The target is a multidrug resistance transcriptional activator of the AraC family, from Enterobacterales.

Target sequence: MSDKFGEAVINDLKMWIERNLHMKLNINDVAAHSGYSKFYIQRLFRKVTGESIARHIRERKLEHARRDLESSNLSVLEIAHKYGFDTQQLFTRVFKKRFSIPPASYRQCHLKDIL

Starting minibinder: DPAEELFIEALARAVVEVRRESGRPGSPERELAAARSFVREHPAPPNPDPETVARLLVLAIKYLLEERGLPVDEELVRPIAVEGAREYRRRLRA

Structure prediction before any mutation:
Amino acid sequence: MSDKFGEAVINDLKMWIERNLHMKLNINDVAAHSGYSKFYIQRLFRKVTGESIARHIRERKLEHARRDLESSNLSVLEIAHKYGFDTQQLFTRVFKKRFSIPPASYRQCHLKDIL
Amino acid sequence: DPAEELFIEALARAVVEVRRESGRPGSPERELAAARSFVREHPAPPNPDPETVARLLVLAIKYLLEERGLPVDEELVRPIAVEGAREYRRRLRA
Repeated sequence: MSDKFGEAVINDLKMWIERNLHMKLNINDVAAHSGYSKFYIQRLFRKVTGESIARHIRERKLEHARRDLESSNLSVLEIAHKYGFDTQQLFTRVFKKRFSIPPASYRQCHLKDIL
Repeated sequence: DPAEELFIEALARAVVEVRRESGRPGSPERELAAARSFVREHPAPPNPDPETVARLLVLAIKYLLEERGLPVDEELVRPIAVEGAREYRRRLRA
């Protein structure tokens, strides 16, 4: 059964998340922006997208971080802070889990591939 | 609850205004009934700021017009939704 209004709400929320990836986005911030309760918006987001809000935010931050490793001279520490990770150590662990290698290694592999 | 009723009223008034400005006027009574039915299926936000209410009104107005096969002019809808959100907030704080 299609929920066109629910889809519109979630699409609007995803656009807002994309614009605010530099922040430490927690569920309270997301719910406040949506105007709905924490429980309602989490349920609706999962219904529409198939994943949690937290997972979505993490994936978007990591994809942007990956692009910054490829296209900029920002240090790993600077990239971690840019996307609201509390520490470089946490960022490195989460990045390695997602991309199978640490951020510094990822940058080195990319550099070798273009040379 | 009072916030929910104010949102229903704001939505109904906004749709009436959009339809009037687009040359397809409807009955205020029917628009109120439609807004009530909409909120029953899509809970009104409990206490949002004015920008959030305006965004939700834009989405809700578009949804209600599309459901009835009526044209959606975003440039017409947006300022009416903004005004509706401001009135909603004013009445909620009164």

All structures and outcomes described here are computed predictions rather than experimental measurements.

## Candidate 1: Tyr63Leu

Tyr63, in the binder's third helix, rests against Lys4 and Phe5 of the target. Relative to the starting design, which is the first parent sequence, Tyr63Leu is predicted to bind about the same. Leucine reaches both target residues, suggesting that a nonpolar side chain can serve here without a ring or hydroxyl group. The parent sequence is retained.

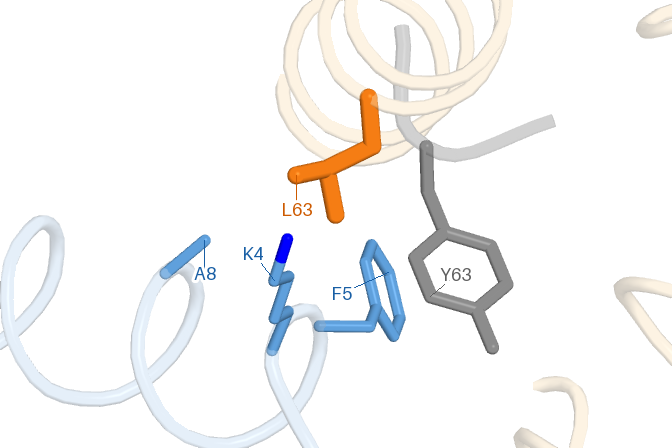
Tyr63Leu beside target Lys4, Phe5 and Ala8, with the old side chain in gray, the new one in orange and the target's residues in blue. Here and below, any dashes link polar atoms that lie close in one sampled model; the discussion ignores those that don't recur across predictions.

## Candidate 2: Tyr63Lys

The same tyrosine, lying against target Lys4 and Phe5, now becomes lysine. When Tyr63Lys is introduced, predicted binding is greatly weakened, and the binder can no longer be placed reliably on the target. Since leucine is tolerated, the likely problem is a positive charge next to Lys4 and the nonpolar ring of Phe5. Tyrosine stays.

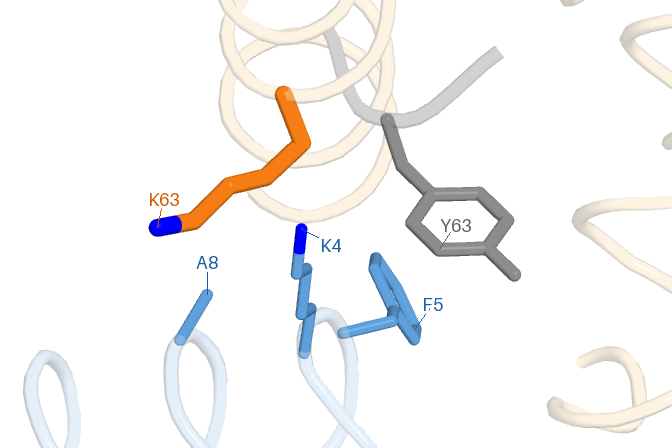
Tyr63Lys with target Lys4, Phe5 and Ala8.

## Candidate 3: Ala60Phe

Ala60, also in the third helix, only grazes target Phe5. The Ala60Phe change lowers predicted affinity and is discarded. No dependable bound arrangement emerges, so the new contacts are unknown. One possibility is that a phenyl ring needs more room than this site offers.

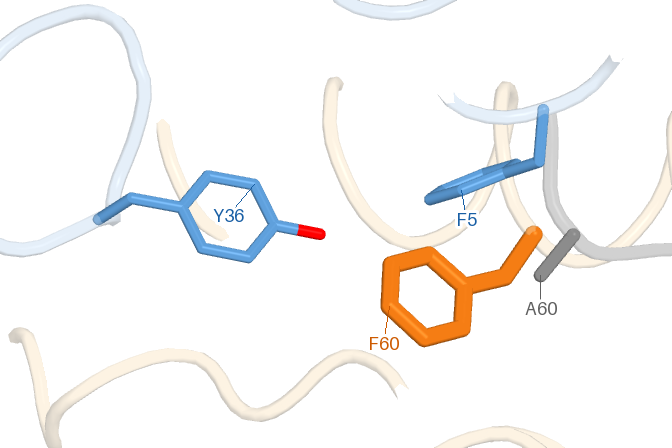
Ala60Phe with target Phe5 and Tyr36.

## Candidate 4: Phe38Leu

Phe38, in the binder's second helix, sits against target Phe5. For Phe38Leu, the computed comparison with the parent sequence comes out far better. Leucine keeps the Phe5 contact, while binder His42 gains hydrogen bonds to target Asp3 and Tyr40. Binder Pro45 also reaches target Tyr36, and binder Leu59 loses touch with Phe5. The smaller side chain may let the neighboring loop settle more closely onto the target. This candidate becomes the parent sequence.

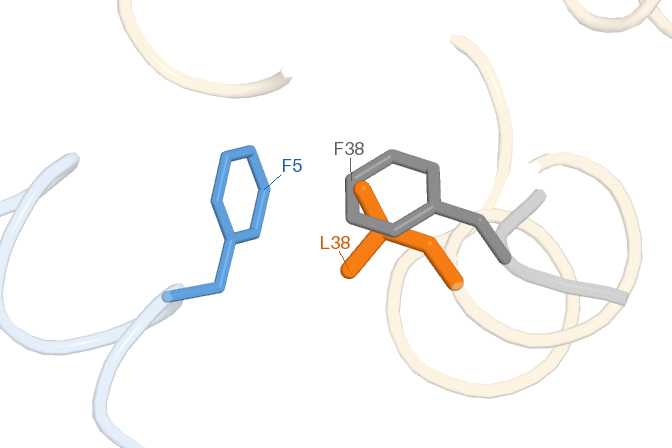
Phe38Leu with target Phe5.

## Candidate 5: Arg19Lys

Arg19 lies in the binder's first helix and has no persistent contact with the target. With Arg19Lys in the binder, predicted affinity holds. Lysine preserves the charge and likewise stays clear of the target. The contact between binder Pro45 and target Tyr36 disappears at no apparent cost, so it probably contributes little. The change is not carried forward.

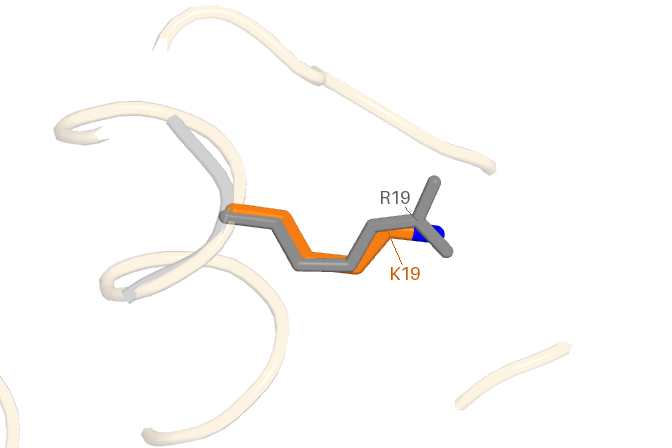
Arg19Lys, with no target residue near enough to be drawn.

## Candidate 6: Arg55His

Arg55, in the binder's third helix, forms a salt bridge with target Asp12 and lies along target His33, hydrogen bonding to both its side chain and its backbone. Relative to the parent sequence, Arg55His is predicted to bind more weakly. Histidine touches Asp12 and hydrogen bonds to it, but the salt bridge and all contact with His33 are gone. Binder Leu59 also leaves target Ala8, and Pro45 leaves target Tyr36. A shorter, mostly neutral side chain seems unable to match the reach of arginine and its several hydrogen bond donors. Arginine is kept.

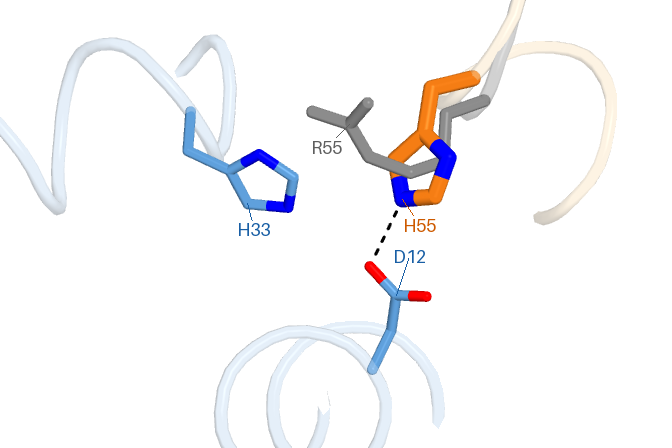
Arg55His with target Asp12 and His33.

## Candidate 7: Leu38Met

Binder Leu38 contacts target Phe5 from the second helix. When Leu38Met is introduced, modelled binding is weakened. Methionine still meets Phe5, and the only loss is the apparently dispensable contact of binder Pro45 with target Tyr36, so the contacts do not explain the result. Compact, branched leucine may simply fit better than a flexible, linear side chain. Leucine remains.

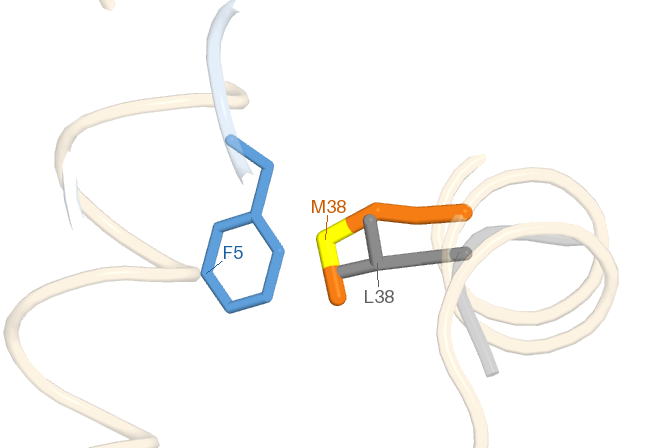
Leu38Met with target Phe5.

## Candidate 8: Leu56Ile

Leu56, in the binder's third helix, leans on Tyr36 in a loop of the target. The Leu56Ile change raises predicted affinity. Isoleucine keeps the Tyr36 contact, and binder Asn47 comes up against target Gly35 as Pro45 parts from Tyr36. The two side chains are isomers, so the gain probably comes from shape, with branching nearer the backbone suiting this loop. The change joins Phe38Leu in the parent sequence.

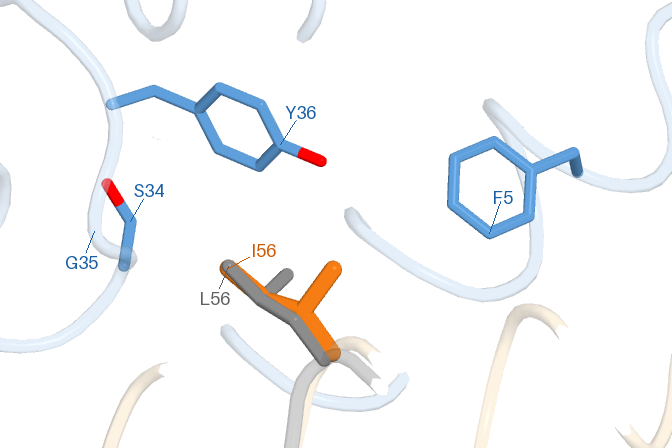
Leu56Ile with target Phe5, Ser34, Gly35 and Tyr36.

## Candidate 9: Thr52Ile

Thr52, in the binder's third helix, brushes the target stretch from Ala32 to Gly35. For Thr52Ile, the prediction is equivalent to that for the parent sequence. Isoleucine makes the same faint contacts, which suggests that the threonine hydroxyl is not needed and that the extra nonpolar surface finds little to cover. The parent sequence stands.

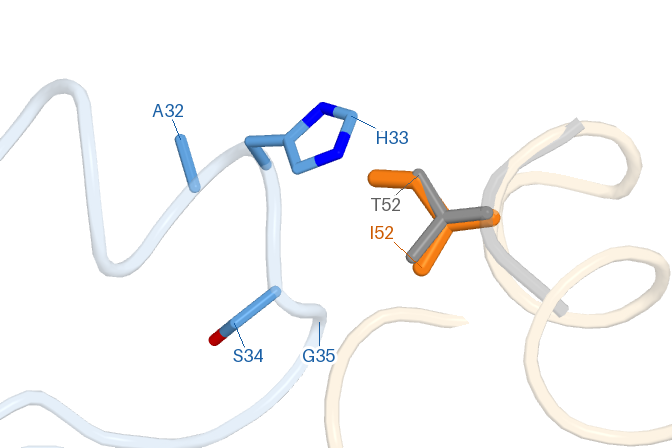
Thr52Ile with target Ala32, His33, Ser34 and Gly35.

## Candidate 10: Glu67Arg

Glu67, farther along the binder's third helix, makes only glancing contact with target Lys4. With Glu67Arg in the binder, expected affinity stays about level. Arginine forms no lasting contact with the target. That the charge can be reversed so freely implies that any attraction between Glu67 and Lys4 matters little. The change is not adopted.

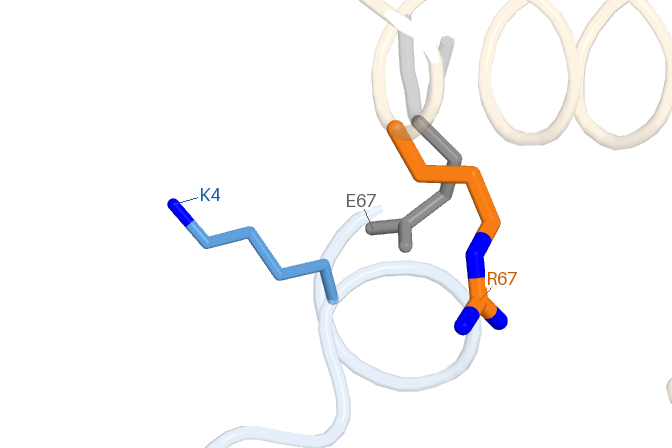
Glu67Arg with target Lys4.

## Candidate 11: Leu59Lys

Leu59, in the binder's third helix, covers Ala8, Val9 and Asp12 on a target helix. Relative to the parent sequence, Leu59Lys is expected to bind less well. Lysine retains all three neighbors, reaches target Phe5 and forms a salt bridge with Asp12. The likely cost is that a charged group must shed water to sit on a largely nonpolar patch, which the new ion pair may not repay. Leucine is retained.

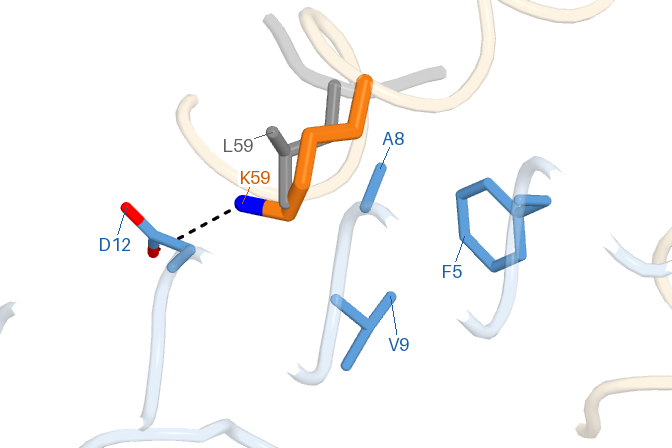
Leu59Lys with target Phe5, Ala8, Val9 and Asp12.

## Candidate 12: Pro43Met

Pro43, in the loop after the binder's second helix, lies against target Tyr40. When Pro43Met is introduced, predicted binding is sharply weakened. Methionine contacts target Phe5 and Tyr36 instead, and binder Ala44 meets Tyr36 and Tyr40. Binder His42 loses its Phe5 contact and its hydrogen bonds to target Asp3 and Tyr40. The rigid proline probably holds the loop in the shape that positions His42. The candidate is set aside.

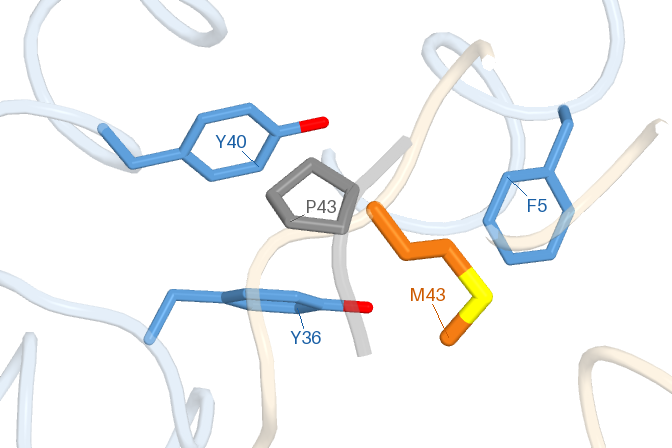
Pro43Met with target Phe5, Tyr36 and Tyr40.

## Candidate 13: His42Trp

In the same binder loop, His42 touches target Phe5 and hydrogen bonds to Asp3 and Tyr40. The His42Trp change lowers predicted affinity by a large margin. Tryptophan spreads over target Ser2, Phe5, Gly6, Tyr40 and Leu44 and hydrogen bonds to the Ser2 backbone. Binder Glu41, Pro43 and Tyr63 also pick up contacts, but both histidine hydrogen bonds are lost. A small ring with two polar nitrogens can link Asp3 and Tyr40, and a broader footprint apparently does not replace that link. Histidine stays.

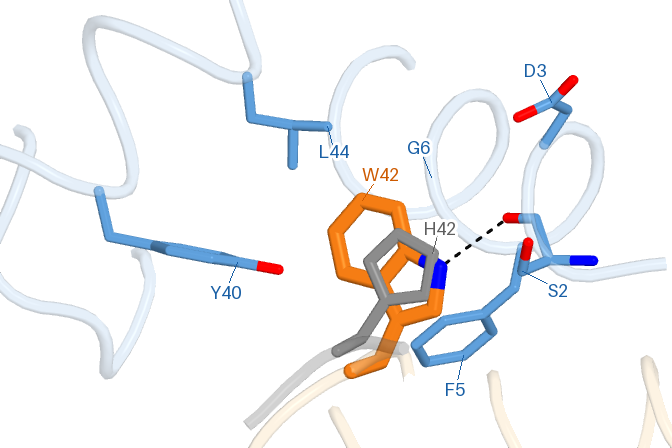
His42Trp with target Ser2, Asp3, Phe5, Gly6, Tyr40 and Leu44.

## Candidate 14: Thr52Glu

Binder Thr52 lightly skims target Ala32, His33, Ser34 and Gly35. For Thr52Glu, the computed outcome is far worse than for the parent sequence. Glutamate presses against Gly35, which binder Ile56 now also touches, while binder Asn47 loses its contact there. Given that isoleucine is tolerated, the likely cause is a longer, negatively charged side chain crowding the target backbone with no positive partner. Threonine is kept.

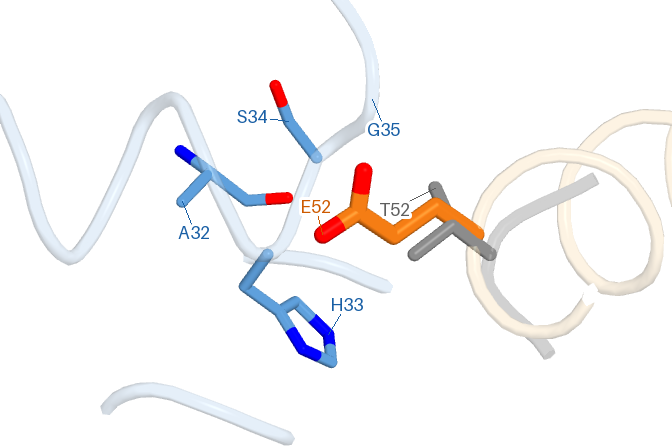
Thr52Glu with target Ala32, His33, Ser34 and Gly35.

## Candidate 15: Pro46Val

Pro46, in the loop leading to the binder's third helix, rests on target Tyr36. With Pro46Val in the binder, predicted affinity rises. Valine keeps the Tyr36 contact and adds a hydrogen bond between its own backbone and that of target Gly35. Unlike proline, valine has a backbone NH and leaves the chain freer to adjust, either of which could permit this bond. The change is carried into the parent sequence.

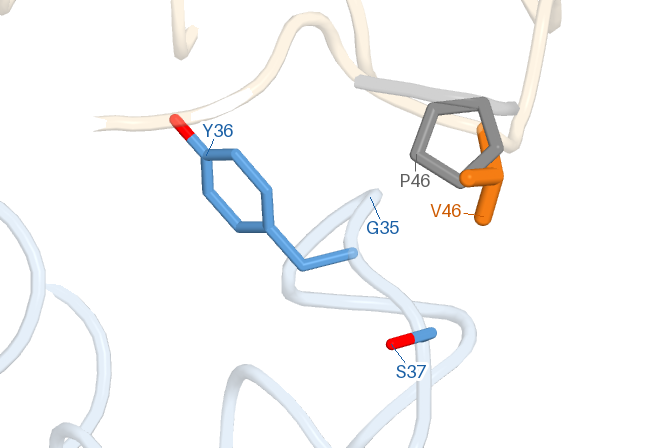
Pro46Val with target Gly35, Tyr36 and Ser37.

## Candidate 16: Leu38Ser

Binder Leu38, the second helix's contact with target Phe5, is now replaced by serine. Relative to the parent sequence, Leu38Ser is predicted to bind far more weakly. The small, polar side chain scarcely reaches Phe5. Taken with the phenylalanine and methionine variants, this suggests that the site needs nonpolar bulk of a particular size and shape, best supplied by leucine among those tried. The parent sequence is unchanged.

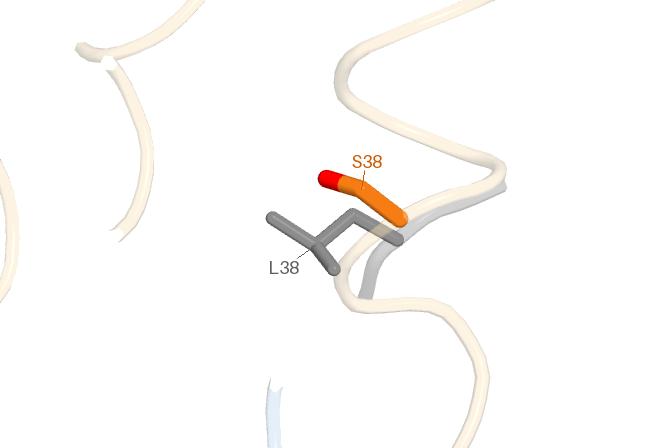
Leu38Ser, with the old binder laid onto the new pose and no target residue near enough to be drawn.

## Candidate 17: Glu41Val

Glu41, at the end of the binder's second helix, has only marginal contact with target Tyr40. When Glu41Val is introduced, modelled binding is essentially unchanged. Valine is just as peripheral, so the target probably senses little of the switch from a charged to a nonpolar side chain. Glutamate remains.

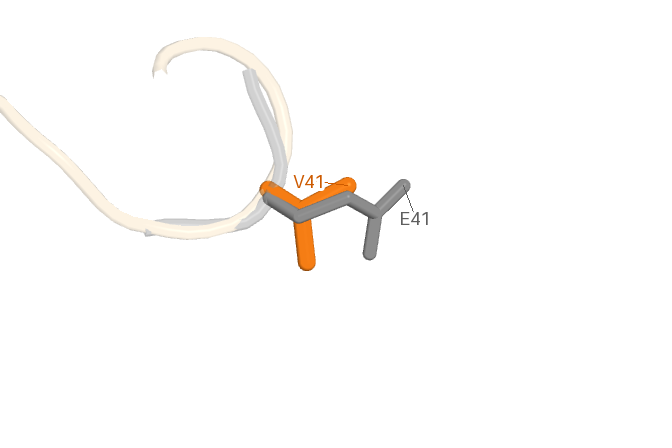
Glu41Val, with no target residue close enough to appear.

## Candidate 18: Asn47Val

Binder loop residue Asn47 lies against target Gly35, shares a backbone hydrogen bond with it, and also hydrogen bonds to the backbone of target Ala32. The Asn47Val change leaves predicted affinity about where it was. Valine stays against Gly35 but makes neither hydrogen bond. The contacts do not show why this costs nothing, although exposed hydrogen bonds often add little because water can replace them. The change is not taken up.

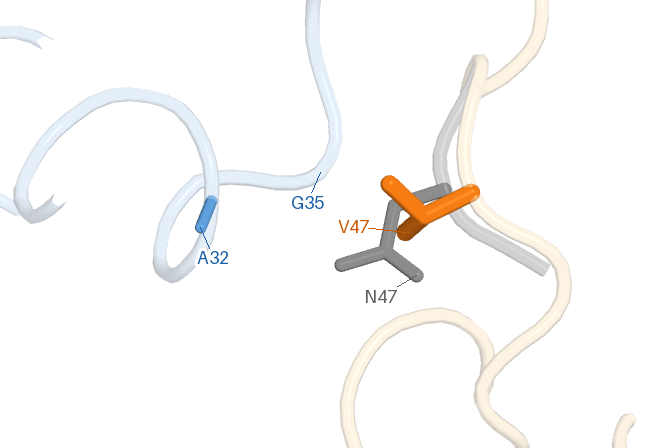
Asn47Val with target Ala32 and Gly35.

## Candidate 19: Arg55Phe

In the current parent sequence, binder Arg55 lies along target His33 and hydrogen bonds to its side chain and backbone. For Arg55Phe, the prediction is worse than for the parent sequence. Phenylalanine leaves His33 and sits against target Asp12, to which it can offer no hydrogen bond. Binder Leu59 trades Asp12 for target Phe5, and binder Ala60 loses its Phe5 contact. Both replacements tried at position 55 give up His33, which points to those interactions as a main contribution of arginine. Arginine is retained.

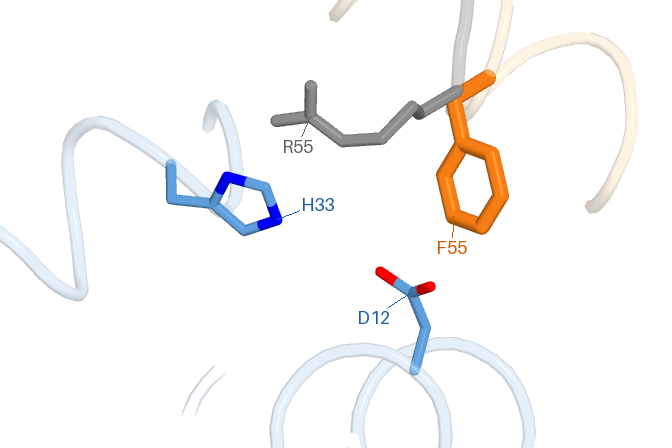
Arg55Phe with target Asp12 and His33.

## The resulting design

The best design carries Phe38Leu, Leu56Ile and Pro46Val. It is predicted to bind far better than the starting design, and its interface is modelled with confidence.

Final sequence: DPAEELFIEALARAVVEVRRESGRPGSPERELAAARSLVREHPAPVNPDPETVARILVLAIKYLLEERGLPVDEELVRPIAVEGAREYRRRLRA

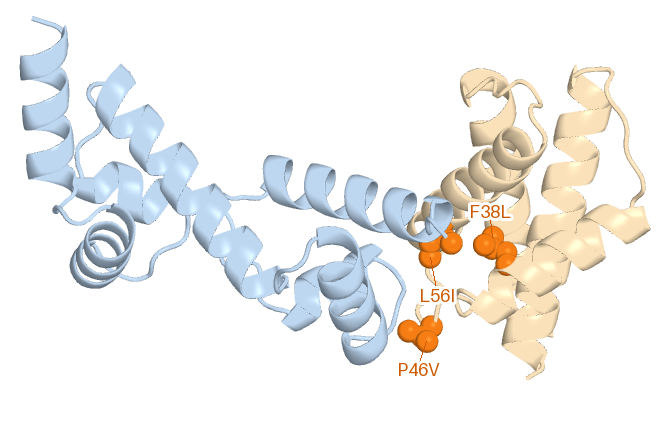
The whole final complex, with the target in pale blue, the binder in pale orange and the side chains that differ from the start as orange spheres.

## What the predictions favor

On the target helix bearing Phe5, Ala8 and Val9, the predictions favor well-fitted nonpolar side chains. At binder position 38, leucine is preferred over phenylalanine, methionine and serine. Leucine suits position 59, small alanine suits position 60, and either tyrosine or leucine serves at position 63.

At the target's Gly35 and Tyr36 loop, they favor the branched, nonpolar Ile56 and Val46, the latter also pairing with the Gly35 backbone. The polar anchors worth preserving are binder His42, which links target Asp3 and Tyr40 with apparent support from Pro43, and binder Arg55, which hydrogen bonds to target His33. Binder positions 19, 41, 47 and 67 each tolerate the one change tried, and position 52 accepts threonine or isoleucine.

The predictions disfavor lysine at binder positions 59 and 63, glutamate at 52, large aromatic rings at 42 and 60, methionine at 43, and histidine or phenylalanine at 55. Extra contacts, even a new salt bridge, are a poor guide on this target when they come with a charge on a nonpolar patch or the loss of a polar anchor.